# Tuning a nanobody against endoribonuclease L-PSP

The target, endoribonuclease L-PSP from the Terrabacteria group: MVAELKSVGPYSLYRWAGDLLFISGQLPINPHTGLLEEGFKDQCARSLSNIQTILEGEGLTLNDIVKLTVLVDDLEDFNEVNEVFEEVFDQPYPSRSTFEAARLPKDALIEIEAIAIKS

The starting nanobody (VHH): EVQLAESGGGLVEPGGSLRLSCAASGRISSIKESGWGRQAPGKQRELVATIFRFGLSTYVDSVKGRFTISRDNAKNTVYLQMNSLKPEDTAVYYCNADVVNRGGRIYLSWGQGTQVTVSS

Modelled complex:
């Protein structure tokens, strides 16, 4: 079975605007199980992996991301976001906003959206 | 077509160790993300370890510090080193992987499983 991500509502999974690729917020849903990952680190990694899958489908990589918006359930996890991102991204890092949401879909601990650029 | 084959299961005493292997075969260029799940009798399958395509490894709490997932891309093989085994680790262990074939396509696959039994 080929890995595939799909939107589940009235929104696009991603949209091009000129050379910019806007990627909808990715919940940490494991494509093998259809369920959220357990634990914050797993969810953070999964959201990035789902973003990476979308990027690869358009011929891009994580290094093409210029902006991340990171929504967390609890800002106590802020340092763990940094730890994961340090392991995943090369410098220069994407620009970033990180903030606490009152509640995320499916009670996720994190959701990440991205803007990438075609070089 | 891509196939995954698990091996290395067996009977072991509590506190013992086993190393599971998951070999990908077919016209393979690489393994990207992979993981191990397990299913005990009467329970649902649960994921226990994941190694993401960017190299980060994660574990469920019940196995942290005892299990280590690793990947050897030269051999198209994923491993699960299981130390300090407990009776509650008894299950059929299944690997999964995103496998890239020689044509660049990505396949999601699960193996058939290997039995791990921990008993005195």
């Amino acid at each position: 079975m080929v890995a595939e991500l799909k939107s589940v509502g009235p929104y696009s999974l991603y949209r091009w605007a000129g050379d910019l690729l806007f990627i909808s917020g990715q919940l940490p849903i494991n494509p093998h199980t259809g369920l959220l990952e357990e634990g914050f680190k797993d969810q953070c990694a999964r959201s990035l992996s789902n973003i990476q899958t979308i990027l690869e489908g358009e011929g891009l990589t994580l290094n093409d991301i210029v902006k991340l918006t990171v929504l967390v359930d609890d800002l106590e996890d802020f340092n763990e976001v940094n730890e994961v991102f340090e392991e995943v991204f090369d410098q220069p890092y994407p620009s970033r906003s990180t903030f606490e949401a009152a509640r995320l879909p499916k009670d996720a601990l994190i959701e990440i959206e991205a803007i990438a650029i075609k070089s | 077509e891509v196939q995954l084959a698990e091996s290395g299961g067996g009977l072991v005493e509590p506190g013992g160790s086993l190393r599971l292997s998951c070999a990908a075969s077919g016209r393979i260029s690489s393994i990207k993300e992979s993981g191990w799940g397990r299913q005990a009798p009467g329970k649902q399958r649960e994921l226990v370890a994941t190694i993401f395509r960017f190299g980060l490894s994660t574990y469920v709490d019940s196995v942290k510090g005892r299990f280590t997932i690793s990947r050897d891309n030269a051999k198209n093989t994923v491993y699960l080193q299981m130390n300090s085994l407990k009776p509650e680790d008894t299950a059929v262990y299944y690997c999964n992987a995103d496998v890239v074939n020689r044509g660049g396509r990505i396949y999601l696959s699960w193996g058939q499983g290997t039995q791990v039994t921990v008993s005195s």

The site on the target is largely helical. One stretch runs from K41 to G57 and mixes charged and polar residues with A45 and L48, while L62, V84, E87 and V88 add more helical surface. The site also takes in the N-terminal strand, M1 to A3, and loop residues including E4, P31, H32 and E37.

Every structure and effect described here comes from computation, and none has been confirmed by experiment. Residues are numbered sequentially along each chain, with no antibody numbering scheme. Each step changes the nanobody and is compared with the baseline, the best design up to that point.

## 1. T58→I

T58→I, in CDR2, is expected to help greatly. The starting nanobody has no reliably predicted position on the target. With isoleucine it has one, and the new side chain rests against the target's E37 and D42.

Both residues branch at the beta carbon, but isoleucine trades threonine's hydroxyl for more hydrocarbon. Acidic side chains have nonpolar stems, and covering these may be what settles the complex. This design becomes the baseline.

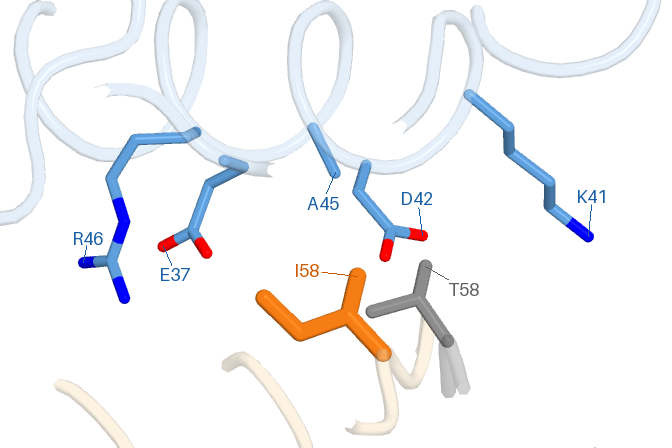
T58→I beside the target's E37, D42 and R46, with the old side chain in gray, the new one in orange and target residues in blue. Each close-up shows one of several predicted models, with close polar atoms joined by dashes; the description keeps to bonds found in a majority of the models.

## 2. L56→F

L56→F, also in CDR2, is expected to help. Leucine lies against the target's V84, E87 and V88. Phenylalanine keeps E87 but otherwise meets K41, D42 and A45, and the nearby binder residue F54 picks up the target's Q52.

A broad, flat ring can cover a small residue such as alanine along with the stems of its charged neighbors, which plausibly seats CDR2 better on the helix. F56 joins I58 in the baseline.

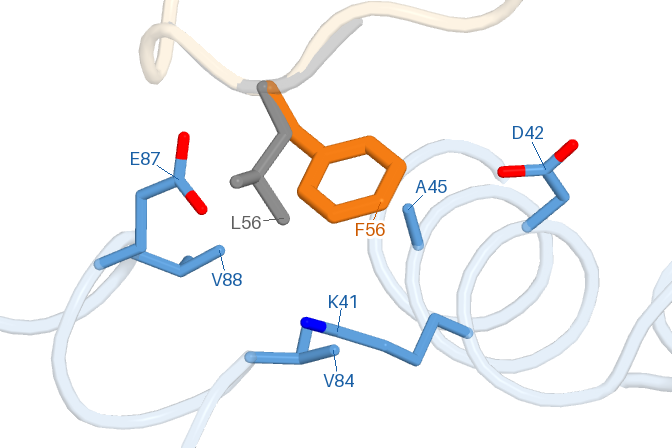
L56→F with the target's K41, D42, A45, V84, E87 and V88.

## 3. G104→N

In CDR3, G104→N is expected to hurt badly. Glycine only grazes the target's E4, T53 and G57, and asparagine makes no consistent contact at all.

The pose moves, however. Binder F56 trades the target's K41 and D42 for V84, and binder K32 leaves the target's T53, although binder R53 gains Q52 and E56. Glycine can adopt backbone angles that are costly for other residues, so the loop may depend on it for its shape. The baseline keeps G104.

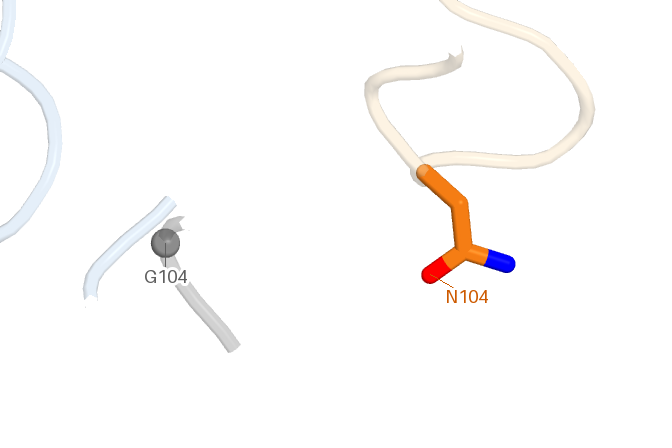
G104→N, with the old binder overlaid on the new pose and no target residue near enough to draw.

## 4. F52→S + L108→I

Together, F52→S in CDR2 and L108→I in CDR3 are expected to hurt severely. In the baseline, F52 covers the target's A45, R46 and S49. L108 sits against the target's M1 and H32 and forms a backbone hydrogen bond with M1. After the change, the complex can no longer be placed with confidence.

Serine removes an aromatic surface, while isoleucine moves a branch closer to the backbone. Either could be harmful, and this step cannot separate them. Both are dropped.

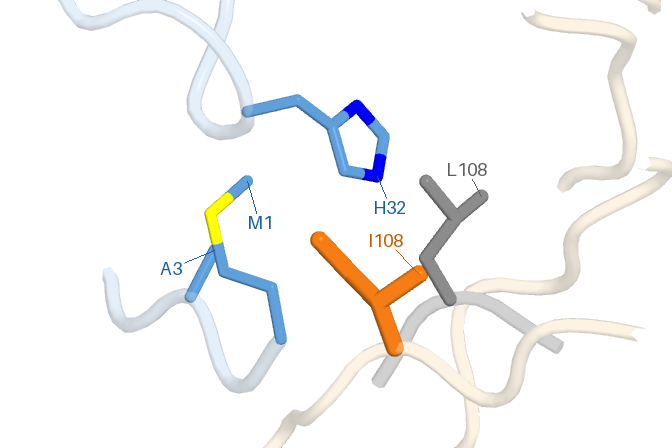
L108→I near the target's M1, A3 and H32.

## 5. E33→D

The CDR1 substitution E33→D is expected to hurt. Glutamate forms a salt bridge with the target's R46, and aspartate keeps it while adding a hydrogen bond to S49.

The cost seems to lie elsewhere. The pose shifts, binder F54 loses the target's Q52 and L62, and binder K32 loses T53, despite new contacts from binder L47 and R53. Aspartate is a methylene shorter, so reaching the same arginine may pull the nanobody out of its better fit. E33 stays.

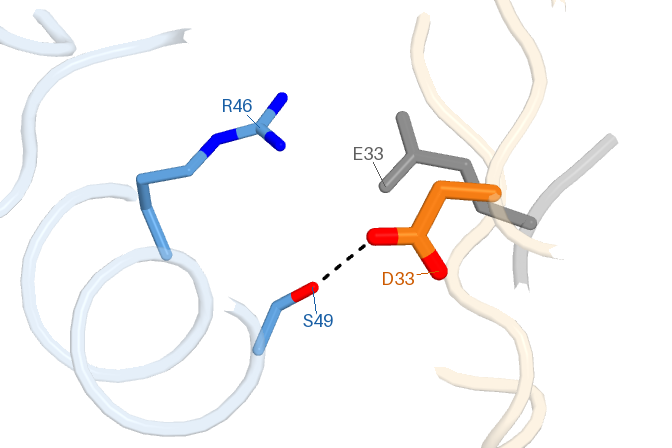
E33→D with the target's R46 and S49.

## 6. Y107→V

Y107→V, in CDR3, is expected to make little difference. Tyrosine leans on the target's V2, whereas valine just brushes M1 and V2. Binder K32 also loses its contact with the target's T53.

Giving up a large ring at so little cost suggests that this side chain carries little of the interface. With nothing gained, the baseline retains tyrosine.

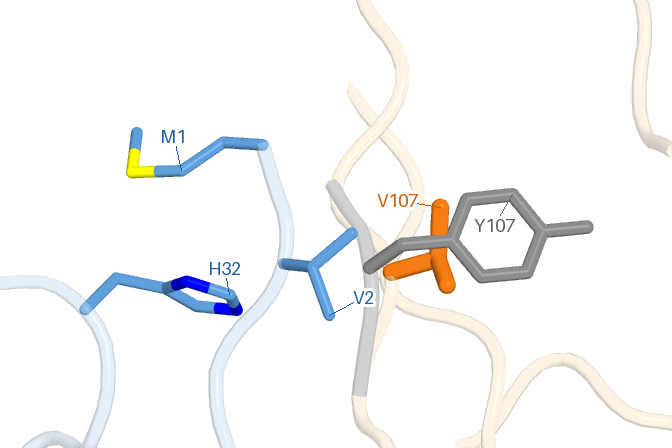
Y107→V beside the target's M1, V2 and H32.

## 7. I106→F

One residue earlier in CDR3, I106→F is expected to hurt. Isoleucine makes a backbone hydrogen bond with the target's A3, and its side chain meets P31, H32 and T53. Phenylalanine preserves all of this and adds packing against A3 and E4.

Meanwhile, binder L108 loses its backbone bond to the target's M1, binder V100 loses T53, and binder F56 exchanges D42 for V84. The ring may be too bulky to fit without displacing its neighbors. It is not carried forward.

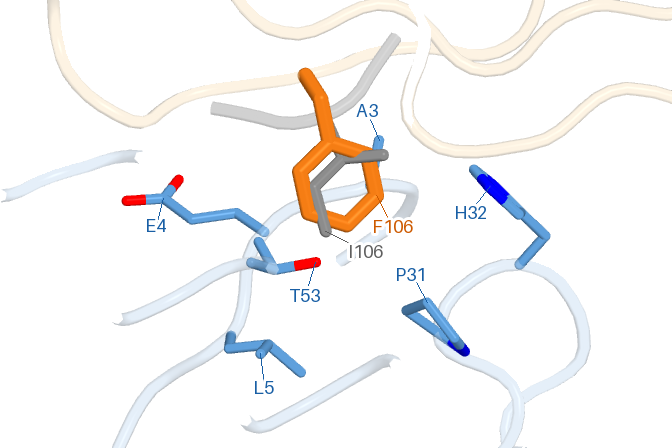
I106→F among the target's A3, E4, P31, H32 and T53.

## 8. F54→Q

Back in CDR2, F54→Q is expected to hurt a great deal. Phenylalanine nestles among the target's A45, L48, S49, Q52, L62 and V88. With glutamine there, the prediction finds no dependable arrangement for the complex.

This patch is rich in nonpolar side chains, and a flexible amide is a poor replacement for a rigid ring in such surroundings. F54 looks like a central anchor and remains in place.

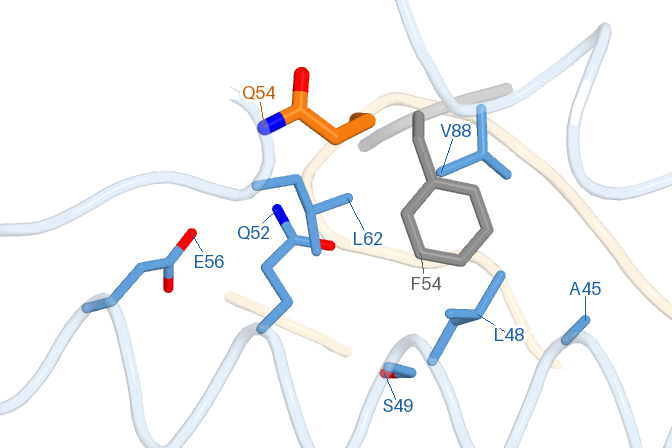
F54→Q with the target's A45, L48, S49, Q52, L62 and V88.

## 9. I106→N

I106→N is expected to neither help nor hurt. Asparagine keeps the backbone hydrogen bond to the target's A3 and packs against that residue, but gives up isoleucine's contacts with P31, H32 and T53.

Elsewhere in CDR3, G103 gains a backbone bond to the target's G57, and R105 comes to rest on the target's E4. These gains may offset the loss, so a nonpolar side chain is apparently not essential here. The baseline is unchanged.

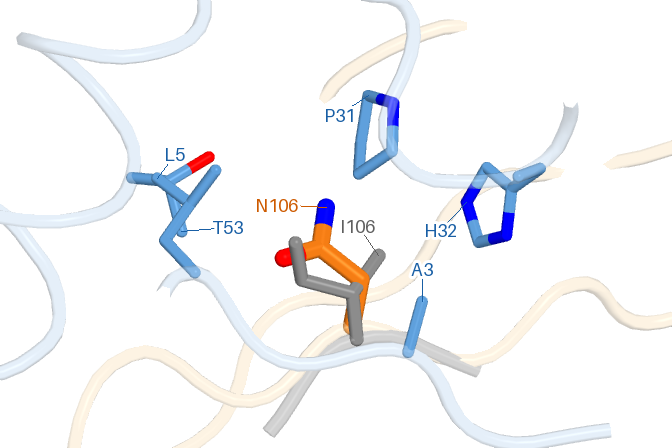
I106→N near the target's A3, P31, H32 and T53.

## 10. G104→A

G104→A is expected to hurt heavily. Alanine loses glycine's faint contacts with the target's E4, T53 and G57. As with asparagine, binder F56 swaps the target's K41 and D42 for V84, and binder K32 leaves T53.

A new salt bridge from binder R105 to the target's E56, and packing of binder Y107 on H32, do not make up for it. That even a methyl group is so costly supports the idea that the loop needs glycine's freedom. G104 is retained.

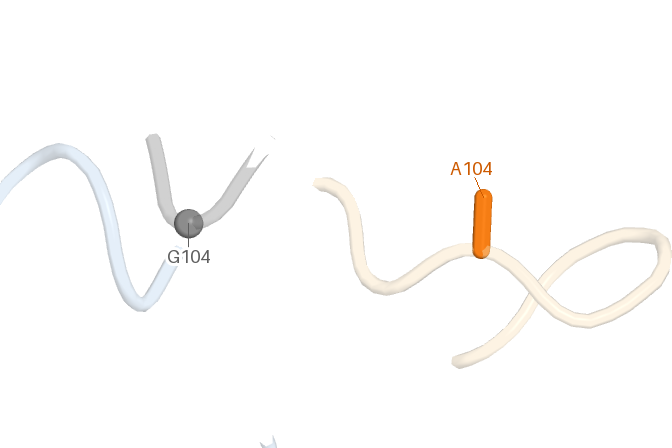
G104→A, with the old binder superimposed on the new pose and no target residue within drawing range.

## 11. F56→N

The CDR2 substitution F56→N is expected to hurt sharply. Phenylalanine spans the target's K41, D42, A45 and E87, while the asparagine variant has no convincing docked position.

A polar residue might seem a natural partner for so many charges. Yet phenylalanine does better than leucine and far better than asparagine, which suggests that this spot rewards a broad nonpolar surface. The baseline keeps its ring.

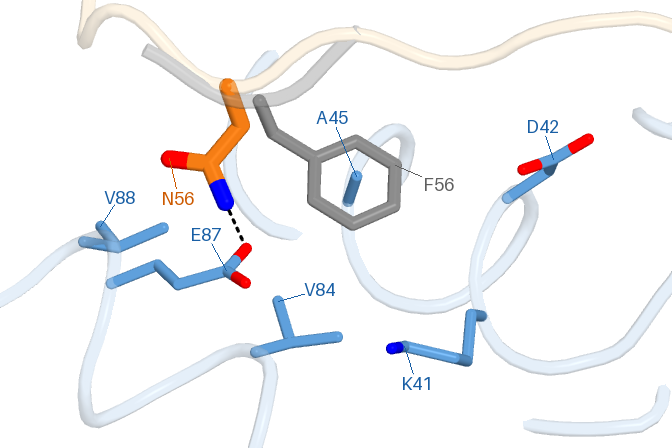
F56→N with the target's K41, D42, A45, V84 and E87.

## 12. I58→H

I58→H is expected to hurt substantially. Isoleucine lies against the target's E37 and D42, and with histidine the placement of the nanobody becomes uncertain.

Histidine could in principle pair with an acid, but it is mostly uncharged at neutral pH and differs from isoleucine in shape. Both polar residues seen here, threonine and histidine, leave the pose unresolved, pointing to a preference for aliphatic packing. I58 stays.

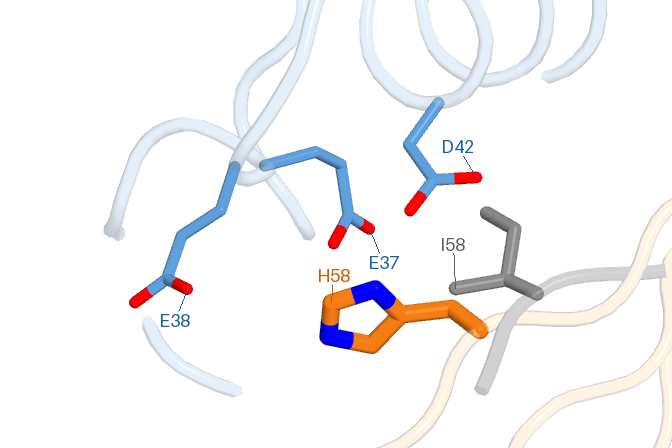
I58→H beside the target's E37, E38 and D42.

## 13. R102→S + I106→L

The CDR3 pair R102→S + I106→L is expected to help. Arginine only skims the target's G57, and serine is similarly light in its contact with the target's E56, G57 and E58. Leucine keeps the backbone bond to the target's A3 and the packing on P31 and T53, while exchanging H32 for side-chain contact with A3.

Leucine's shape may fit better, or the loop may benefit from shedding a long, little-used arginine. Neither substitution is tested alone, so the credit belongs to the pair. Both enter the baseline.

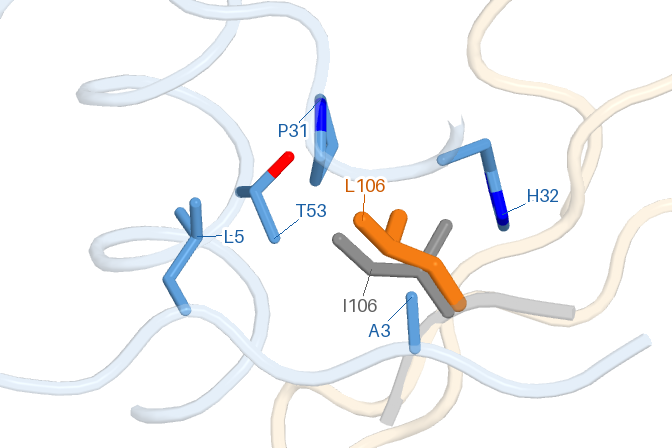
I106→L with the target's A3, P31, H32 and T53.

## 14. G104→N

On the updated baseline, G104→N is expected to hurt. Glycine lightly touches the target's T53 and G57, and asparagine has no lasting contact. Next door, binder R105 loses its salt bridge to the target's E4.

The penalty is smaller than in step 3, but it is again consistent with a glycine that shapes the loop and positions its neighbors. The substitution is set aside.

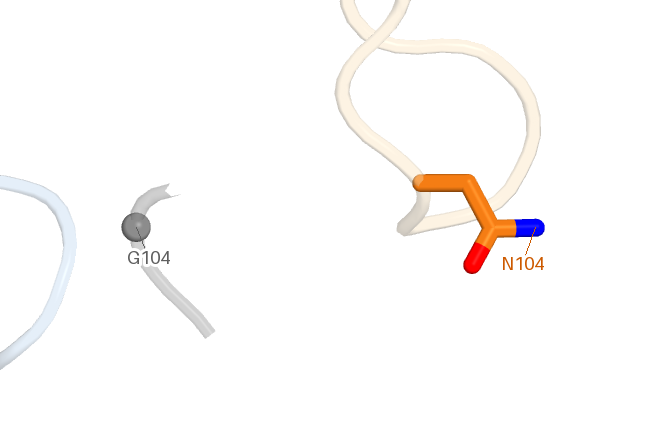
G104→N, with the old binder aligned to the new pose and no target residue close enough to show.

## 15. G103→L

G103→L, at the adjacent glycine, is expected to hurt. Glycine makes marginal contact with the target's G57, and leucine finds no stable partner.

So small a change in contacts does not explain the result. Leucine may restrict the turn while leaving a greasy side chain exposed. The baseline keeps both glycines.

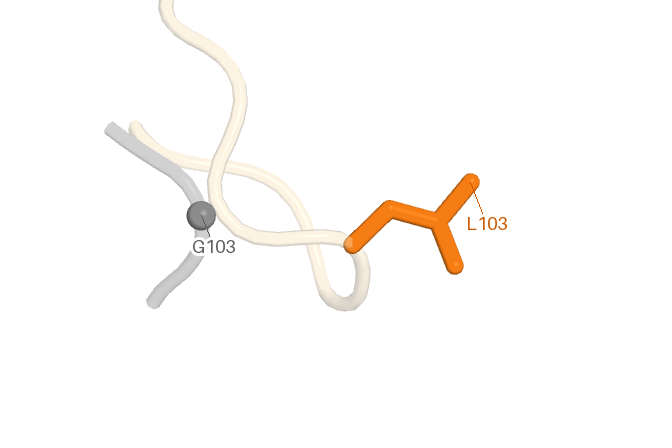
G103→L, with the old binder placed over the new pose and no target residue near enough to appear.

## 16. L106→V

L106→V is expected to hurt markedly. The backbone hydrogen bond to the target's A3 survives, but valine packs only on H32, where leucine reaches A3, P31 and T53.

Shorter reach may contribute, though it cannot be the whole story, since asparagine also gives up P31 and T53 without a penalty on the earlier baseline. That variant gains contacts elsewhere in the loop, whereas valine shows no such compensation. L106 remains.

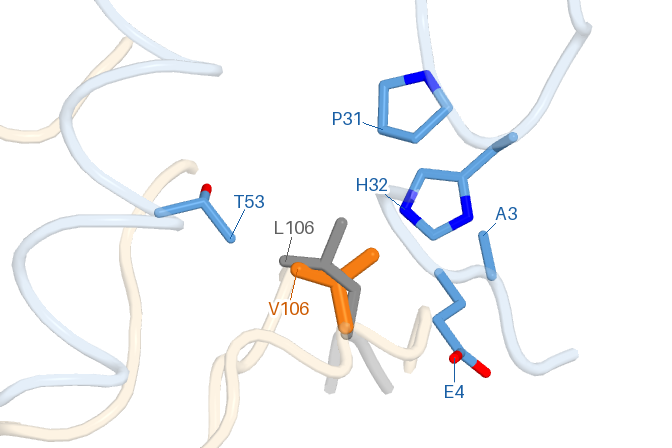
L106→V among the target's A3, P31, H32 and T53.

## 17. K32→V

In CDR1, K32→V is expected to help. Lysine donates a hydrogen bond to the target's S49 and lies against T53, but it also brings a positive charge close to the target's R46. Valine does no more than graze the target's Q52, and binder G103 gains a backbone bond to G57.

Relief of charge repulsion, perhaps aided by that new bond, likely outweighs the lost contacts. V32 is adopted into the baseline.

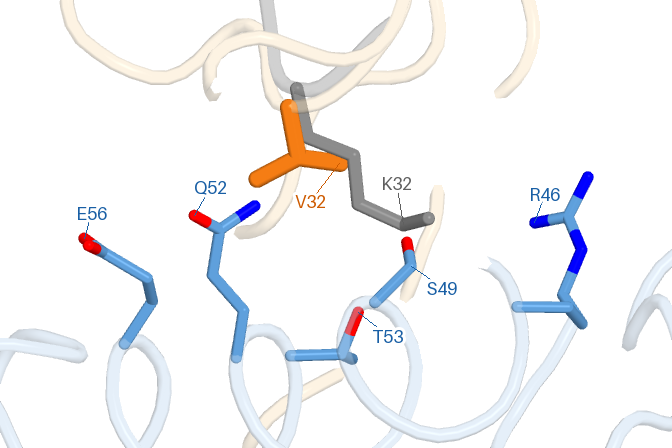
K32→V with the target's R46, S49, Q52 and T53.

## 18. Y107→H

Y107→H is expected to leave binding about the same. Tyrosine's packing on the target's V2 gives way to glancing contact with M1 and V2, while binder V100 picks up the target's T53.

Histidine is tolerated much as valine is, reinforcing the view that this position is permissive. The baseline keeps Y107.

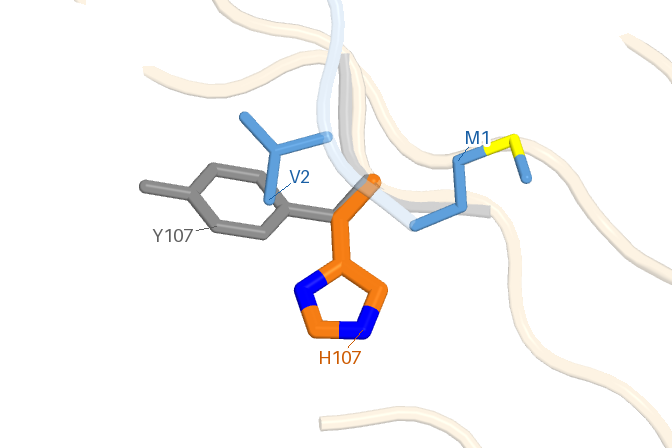
Y107→H beside the target's M1 and V2.

## The resulting design

The best design overall comes from step 17 and carries K32→V + L56→F + T58→I + R102→S + I106→L. It has a confidently modelled interface and is predicted to bind far better than the starting nanobody.

Its sequence: EVQLAESGGGLVEPGGSLRLSCAASGRISSIVESGWGRQAPGKQRELVATIFRFGFSIYVDSVKGRFTISRDNAKNTVYLQMNSLKPEDTAVYYCNADVVNSGGRLYLSWGQGTQVTVSS

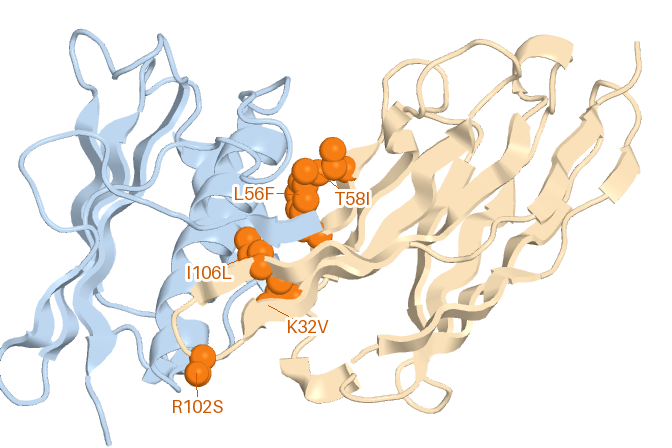
The whole final complex, with the target in pale blue, the binder in pale orange and side chains that differ from the start as orange spheres.

## What this target wants from a binder

The predictions favor a nonpolar CDR2 face against the target's helices. Binder F54 fills the patch around L48, L62 and V88, F56 covers the surface from K41 and A45 to V84 and E87, and I58 rests on E37 and D42. The polar alternatives tried at these positions all fare far worse. Binder F52 lies over A45, R46 and S49, though its contribution is not isolated.

Around the target's R46, the models prefer glutamate to aspartate at binder position 33, and uncharged valine to lysine at 32. Binder R53 supplies another salt bridge, to the target's E56.

In CDR3, the favored design uses backbone hydrogen bonds from G103, L106 and L108 to the target's G57, A3 and M1, respectively. Binder R105 pairs with the target's E4, D98 bonds to H32, and V100 rests on E56. Leucine at 106, alongside serine at 102, is the best combination seen, while position 107 accepts varied side chains.

The predictions argue against phenylalanine or valine at 106 and against replacing the glycines at 103 and 104, which seem to matter for loop shape despite how little of the target they touch.